Q: The target is a BRCT domain of human microcephalin. Its sequence is: YRGTLFADQPAMFVSPASSPPVAKLCELVHLCGGRVSQVPRQASIVIGPYSGKKKATVKYLSEKWVLDSITQHKVCAPENYLL

The binder is an antibody Fv, starting as: VH: QVQLVQSGAEVKKPGSSVKVSCKASGGSFSDSTISWVRQAPGQGLEYLGLILIFVDYTRYNQKFKGRVTITADKSTSTAYMELSSLRSEDTAVYYCARLPLIIIGGHPEEYWGQGTMVTVSS VL: DVVMTQSPLSLPVTLGQPASISCRSSQSLLESNGYNSLYWFQQRPGQSPRRLIYKASNRDSGVPDRFSGSGSGTDFTLKISRVEAEDVGVYYCMQGLYYPTTFGQGTKLEIK

Modelled complex:
């Protein structure tokens, strides 16, 4: 069994406007084996409020996707967290 | 080494509230979740909810909606579970369990408190 | 809520003989990554629960190799290859795929 929750997930961009604050949420993602992109154009997943133009190839998810996945120790279905 | 020590047994009247504490020692308190589970006498285990301490994120079993409040005090490394509007059906041993966020060797290790007996009787 | 059903509820076993406990879930516990969010716990008399098996088939640290978990989807089994006196207690399955997490009713293992 693989020990890191987000190890197989693509790079994520965390909104500076996220709640919890972006620094804490990025730290949680890293602790759980995920990758954080510093720019949204290089990410396949965007977490939290996003005011830019959305791309059809990118998933825009609530912060709860990260939090619920951590607290259930499984990657939750993204379709339930779309913004 | 991680230890969870819970508060002592309580006897309560119906309609009152109980607040059970779970003090952690060893390891990093903020880098864990604390879950609460209960077990009525001679019965199985029932999940109440949890707190992800690093960001104070709580989740509750809807069965207990409005009656359960889970909190944590980082300064004392203590988690709390408060159950209000007590009924005789709430008589149970209440356990806290800790799961670290930092994964060592695969799946996070799980640590349990000793349990707290709460008896609700008139 | 996902219903977890164990059988048998009472399991008397002769010392040194195998034991097998079944757990059925009302919904599939198979994750998209191929793992099953199914866990086994042991509760010895007078003690707190202890996790034995995570993700259906993986033993926790310090769990003897006589314990094994198997199954996928809705049907899971915990096996003890040779029951020892220290194995007396109640065994629970638990699902972690759907919130809230839910437990089976428990199987009480006794030495006859």
């Amino acid at each position: 069994y693989r020990g890191t929750l987000f190890a197989d997930q693509p790079a994520m961009f965390v909104s500076p406007a996220s709640s919890p604050p972006v620094a804490k949420l990025c730290e949680l993602v890293h602790l759980c084996g995920g990758r954080v992109s510093q720019v949204p154009r290089q990410a396949s997943i965007v977490i939290g409020p996003y005011s830019g133009k959305k791309k059809a190839t990118v998933k825009y998810l609530s912060e709860k996707w990260v939090l619920d996945s951590i607290t259930q120790h499984k990657v939750c279905a993204p379709e339930n967290y779309l913004l | 080494q991680v230890q969870l020590v819970q508060s002592g047994a309580e006897v309560k009247k119906p309609g009152s509230s109980v607040k059970v504490s779970c003090k952690a020692s060893g390891g990093s308190f903020s880098d864990s979740t604390i879950s609460w589970v209960r077990q009525a006498p001679g019965q199985g285990l029932e999940y109440l909810g949890l707190i992800l301490i690093f960001v104070d994120y709580t989740r509750y079993n809807q069965k207990f909606k409005g009656r359960v409040t889970i909190t944590a005090d980082k300064s004392t490394s203590t988690a709390y579970m408060e159950l209000s509007s007590l009924r005789s059906e709430d008589t149970a041993v209440y356990y806290c369990a800790r799961l670290p966020l930092i994964i060592i060797g695969g799946h996070p290790e799980e640590y349990w408190g000793q349990g707290t007996m709460v008896t609700v009787s008139s | 809520d996902v219903v977890m059903t164990q059988s048998p509820l009472s399991l008397p076993v002769t010392l040194g003989q195998p034991a097998s406990i079944s757990c059925r879930s009302s919904q599939s516990l198979l994750e998209s990554n191929g793992y099953n969010s199914l866990y086994w716990f042991q509760q010895r008399p007078g003690q707190s629960p202890r996790r034995l098996i995570y993700k259906a088939s993986n033993r926790d640290s310090g769990v003897p190799d006589r314990f094994s978990g198997s199954g996928s989807g809705t049907d899971f089994t915990l096996k003890i290859s040779r029951v020892e006196a220290e194995d007396v207690g109640v065994y629970y399955c638990m699902q972690g795929l759907y919130y809230p997490t839910t437990f089976g009713q428990g199987t009480k293992l006794e030495i006859k």

Where does it sit?

A: It covers a mostly helical surface, including target K24, L28, D68 and T71, and the adjoining loop at H73 and K74. All structures and outcomes here are computed, not measured, and real binding may differ. Numbering is sequential along each chain. Binder residues are marked heavy or light, and the rest are the target's.

Q: The first trial is K to Y at light position 55, in CDR-L2. What happens?

A: The lysine lies against Y1 and hydrogen-bonds to the H73 backbone. Predicted affinity holds steady, so the start remains the incumbent, the best design so far. Tyrosine contacts Y1 and bonds to its backbone instead, perhaps an even trade.

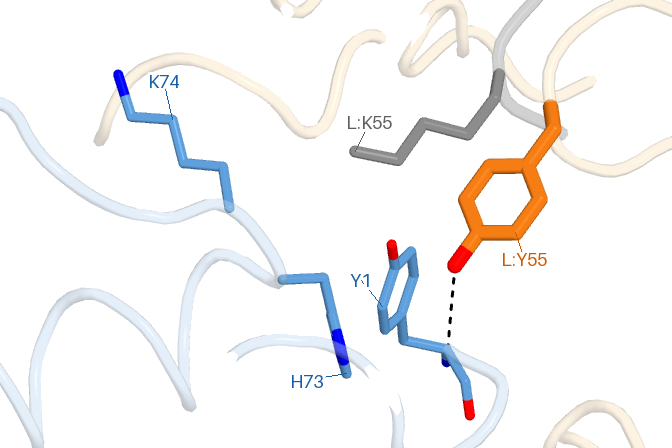
K to Y at light position 55, with the old side chain gray, the new one orange, and target Y1, H73 and K74 blue. These views use one predicted model apiece and draw its polar contacts as dashes; only those that persist from model to model count as bonds in the text.

Q: And K to H at that position?

A: The same Y1 and H73 contacts are at stake. This ranks slightly worse. The pose shifts and histidine finds no stable partner, so it seems not to replace the lost bond as tyrosine does.

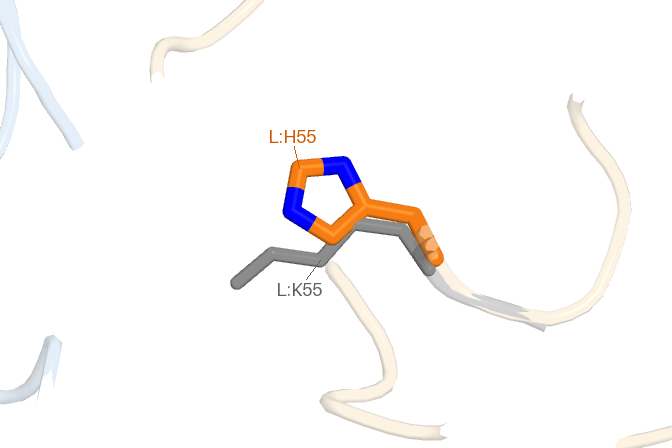
K to H at light position 55, with the old binder overlaid on the new pose.

Q: What about E to D at light position 31, in CDR-L1?

A: The glutamate only grazes K74. The predicted effect is neutral. Aspartate grazes it too, and keeping the negative charge may be enough.

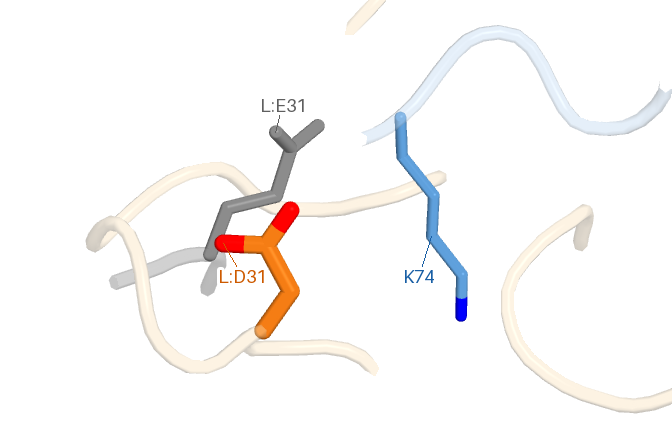
E to D at light position 31, beside target K74.

Q: H to K at heavy position 107, in CDR-H3?

A: The histidine rests on Y1. The ranking hardly moves. Lysine scarcely reaches Y1, but new contacts, such as heavy I104 with L28, may offset the losses.

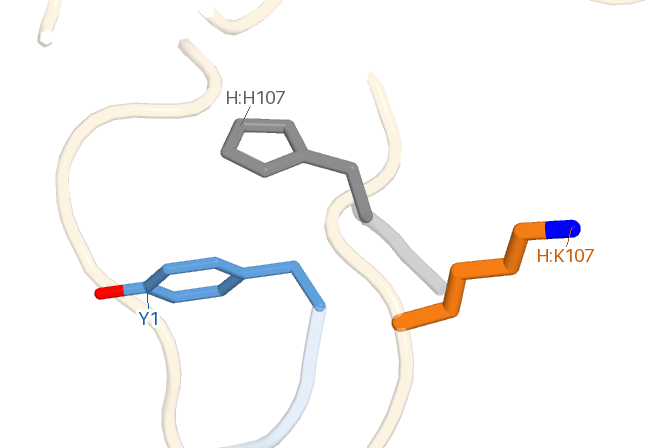
H to K at heavy position 107, near target Y1, with the old binder overlaid on the new pose.

Q: How does Y to L at light position 35 fare?

A: This CDR-L1 tyrosine also touches Y1. Predicted affinity is about the same. Leucine makes no lasting contact, while heavy I102 takes up Y1, possibly compensating.

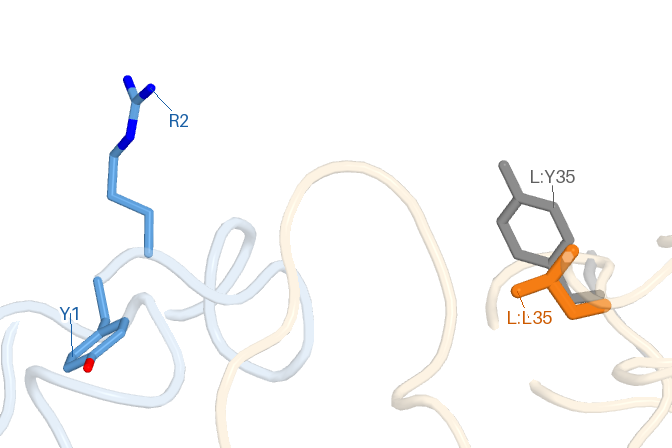
Y to L at light position 35, with target Y1 and R2.

Q: And I to L at heavy position 103?

A: The isoleucine, in CDR-H3, sits against G3. The variant ranks level with the incumbent. Leucine merely brushes G3 and T4, suggesting that the original packing adds little.

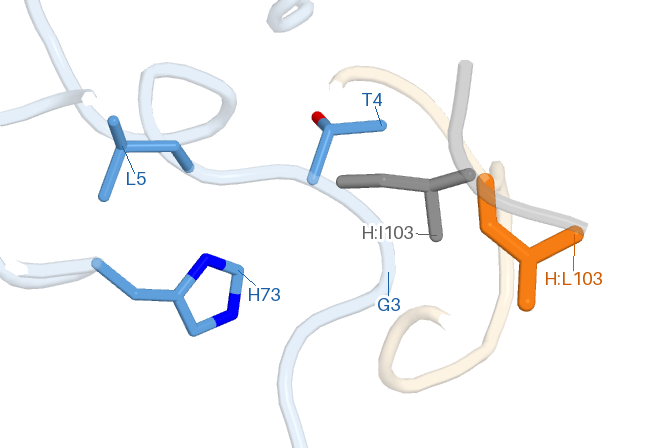
I to L at heavy position 103, with target G3, T4, L5 and H73.

Q: T to Q at heavy position 33, in CDR-H1?

A: The threonine just reaches T71. No real change in affinity is expected. The longer glutamine settles against T71, but other binder residues already contact it, so another may add little.

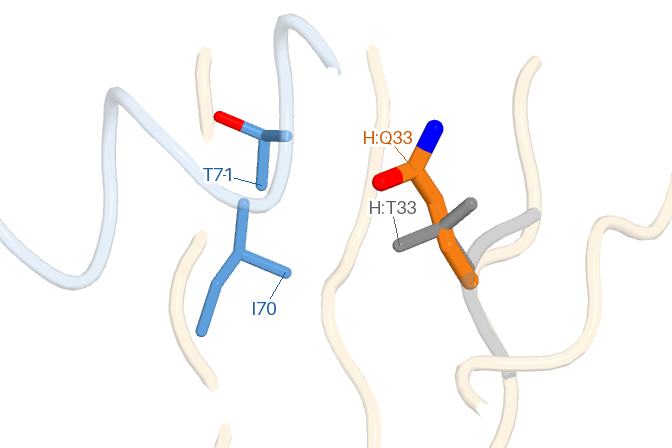
T to Q at heavy position 33, with target I70 and T71.

Q: What does P to S at heavy position 108 do?

A: This CDR-H3 proline skims H73. The ranking is essentially unchanged. Serine has no steady contact, and heavy I103 gains a backbone hydrogen bond with L5 while heavy H107 leaves Y1, changes that may cancel.

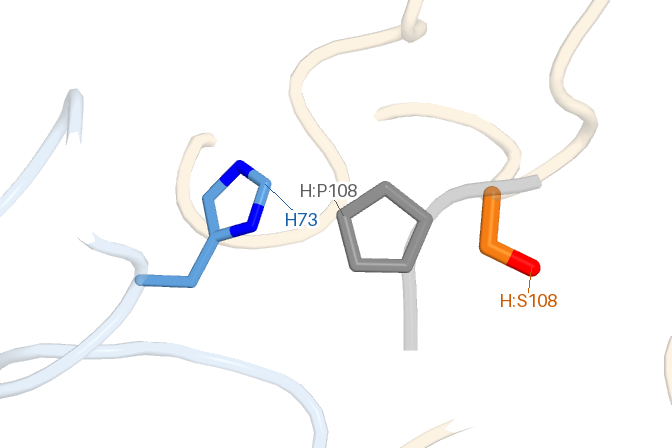
P to S at heavy position 108, beside target H73.

Q: V to W at heavy position 55, in CDR-H2?

A: The valine nestles among P20, K24 and L28. Predicted affinity falls sharply. No reliable pose emerges, so the new contacts are unknown, but tryptophan is probably too large for that space.

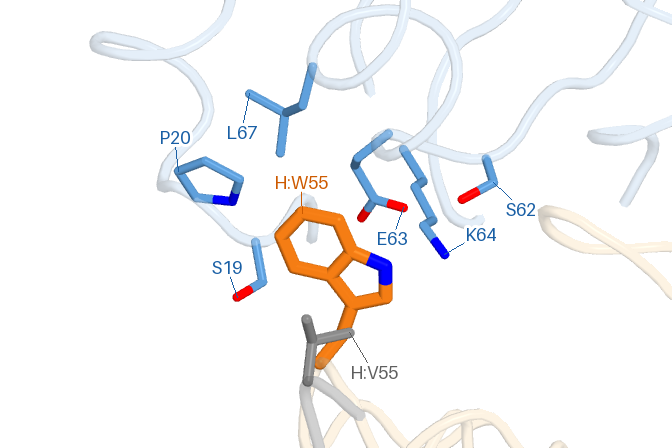
V to W at heavy position 55, with target S19, P20, S62, E63, K64 and L67, and the old binder overlaid on the new pose.

Q: What about I to A at heavy position 103?

A: The incumbent still has isoleucine against G3. Alanine ranks slightly better and is carried forward. It hardly touches G3, while heavy R59 gains packing with T71. The leucine variant gains that too without benefit, so reduced bulk may be what helps.

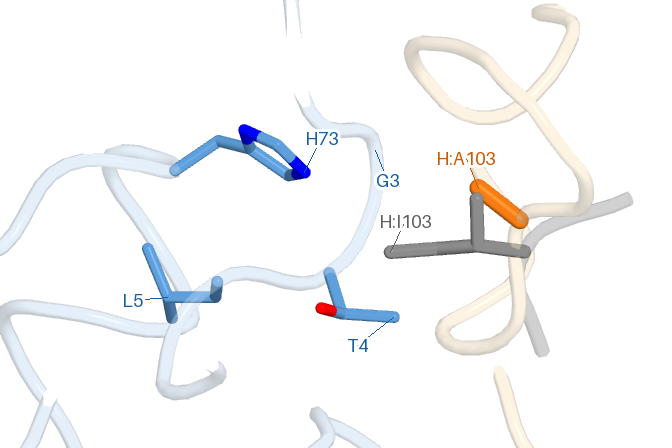
I to A at heavy position 103, with target G3, T4, L5 and H73.

Q: H to S at heavy position 107?

A: In the new incumbent, this histidine touches Y1 and H73 and hydrogen-bonds to H73. The mutation is expected to reduce affinity. Serine holds neither residue, probably because it is too short. The neutral lysine result comes from the starting design, where the histidine lacks that bond.

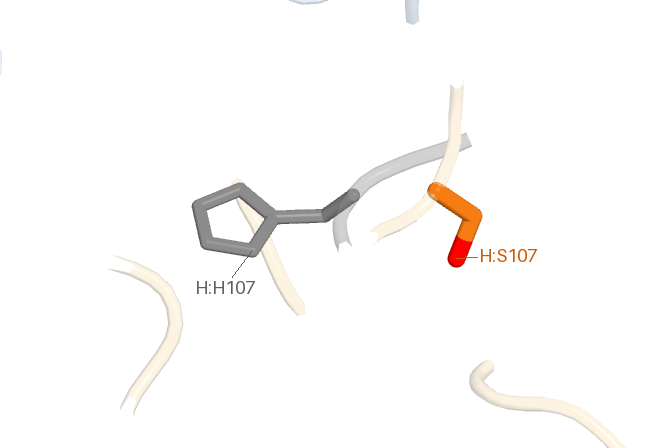
H to S at heavy position 107, with the old binder overlaid on the new pose.

Q: And Y to N at light position 35?

A: The tyrosine now bonds to the R2 backbone as well as touching Y1. Predicted affinity stays level. Asparagine only brushes Y1, so, as with leucine, the ring appears dispensable.

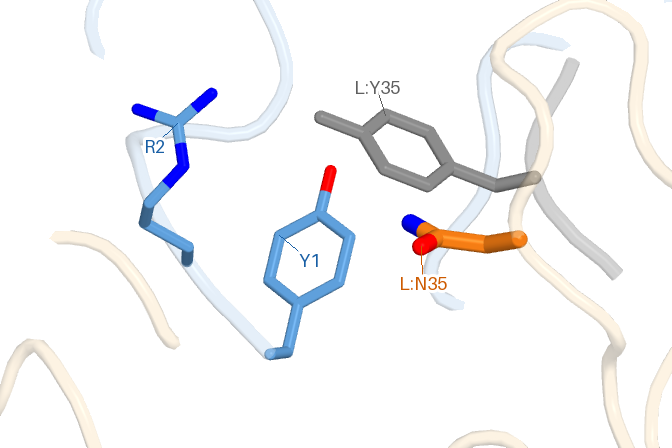
Y to N at light position 35, with target Y1 and R2.

Q: G to P at light position 96, in CDR-L3?

A: The glycine backbone hydrogen-bonds to Q72. The predicted effect is negative. Proline contacts H73 but loses the bond, possibly because its ring restricts the backbone shapes open to glycine.

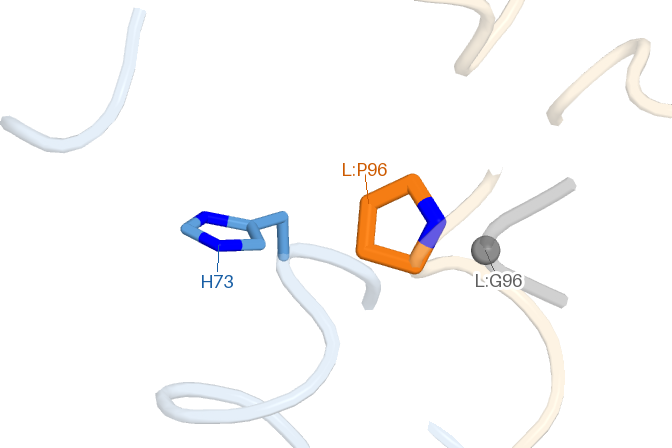
G to P at light position 96, beside target H73.

Q: How does L to Q at light position 97 compare?

A: The leucine lies along K74, and its backbone bonds to Q72 and K74. Predicted affinity rises, and this becomes the incumbent. Glutamine keeps those contacts and adds a hydrogen bond to K74, which light E31 now also presses against. A polar amide likely suits the lysine's charged tip better than a hydrocarbon does.

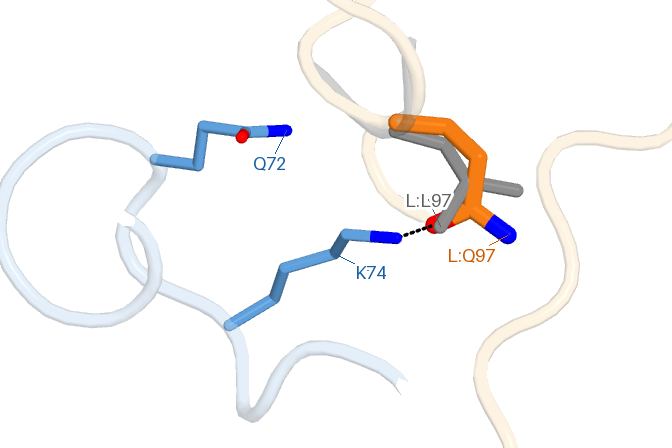
L to Q at light position 97, with target Q72 and K74.

Q: Y to L at heavy position 57, in CDR-H2?

A: The tyrosine hydrogen-bonds to K64 and D68 and leans on L67 and T71. The variant ranks worse. Leucine retains only L67, and heavy R59 loses its bonds to T71 and Q72. Both the ring's reach and its hydroxyl probably matter here.

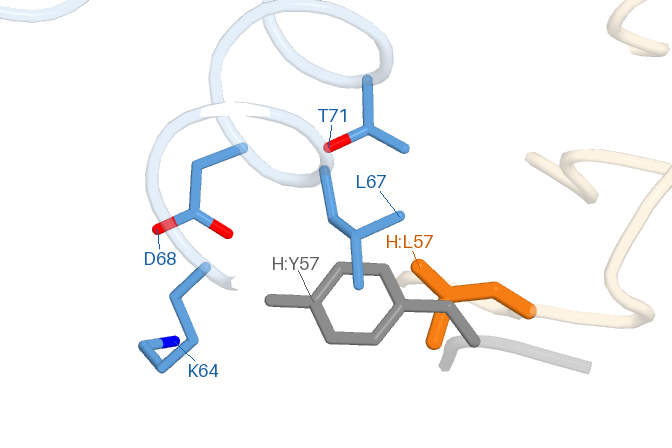
Y to L at heavy position 57, with target K64, L67, D68 and T71.

Q: What about L to H at heavy position 99?

A: This CDR-H3 leucine contacts H73. The mutation is expected to enhance affinity slightly and is kept. Histidine has no stable target partner, so the contacts do not explain the gain.

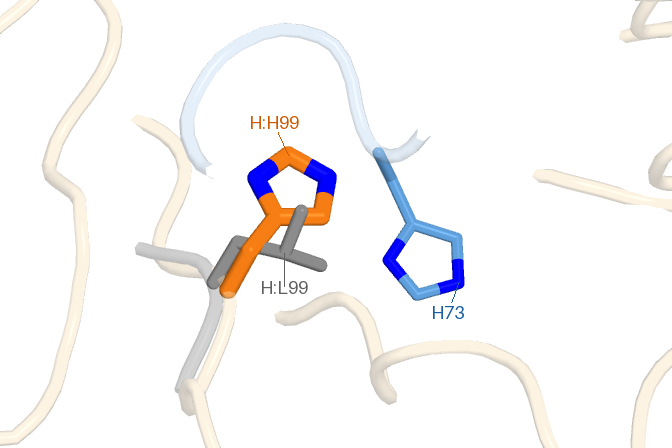
L to H at heavy position 99, beside target H73.

Q: And P to T at heavy position 108?

A: The proline now rests against H73. The two designs rank about equally, and the incumbent stays. Threonine only skims H73, and light G96 loses its bond to Q72, perhaps balanced by light Y99 meeting Q72.

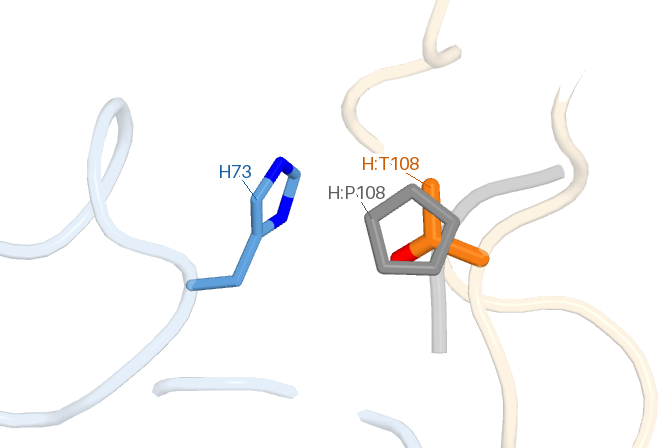
P to T at heavy position 108, beside target H73.

Q: Which design is best overall?

A: It combines I to A at heavy position 103, L to Q at light position 97 and L to H at heavy position 99. It ranks far better than the start, and its interface is confidently predicted. Its sequence is: VH: QVQLVQSGAEVKKPGSSVKVSCKASGGSFSDSTISWVRQAPGQGLEYLGLILIFVDYTRYNQKFKGRVTITADKSTSTAYMELSSLRSEDTAVYYCARHPLIAIGGHPEEYWGQGTMVTVSS VL: DVVMTQSPLSLPVTLGQPASISCRSSQSLLESNGYNSLYWFQQRPGQSPRRLIYKASNRDSGVPDRFSGSGSGTDFTLKISRVEAEDVGVYYCMQGQYYPTTFGQGTKLEIK

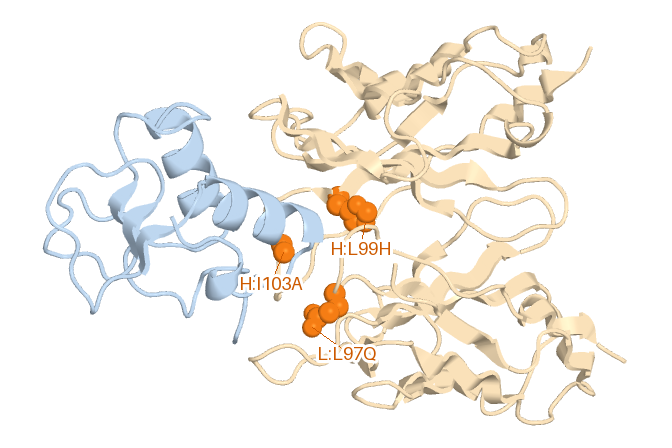
The final complex, with the target pale blue, the binder pale orange and the mutated side chains as orange spheres.

Q: What does this target want from a binder?

A: The predictions favor a hydrophobic CDR-H2 against the helices, with heavy L50 and L52 at T71, and heavy F54 and a compact heavy V55 at K24 and L28. Alongside, heavy Y57 offers a ring and a hydrogen bond to D68, and heavy R59 forms a salt bridge with D68. Of these, only heavy positions 55 and 57 are tested by mutation.

Around Q72, H73 and K74, they favor hydrogen-bonding partners: heavy H107, the backbone of light G96, and glutamine at light position 97. Alanine at heavy position 103 and histidine at heavy position 99 are modest preferences, while light position 35 and heavy position 108 tolerate the replacements tried.

They argue against great bulk at heavy position 55, leucine at heavy position 57, serine at heavy position 107, proline at light position 96 and, more mildly, histidine at light position 55.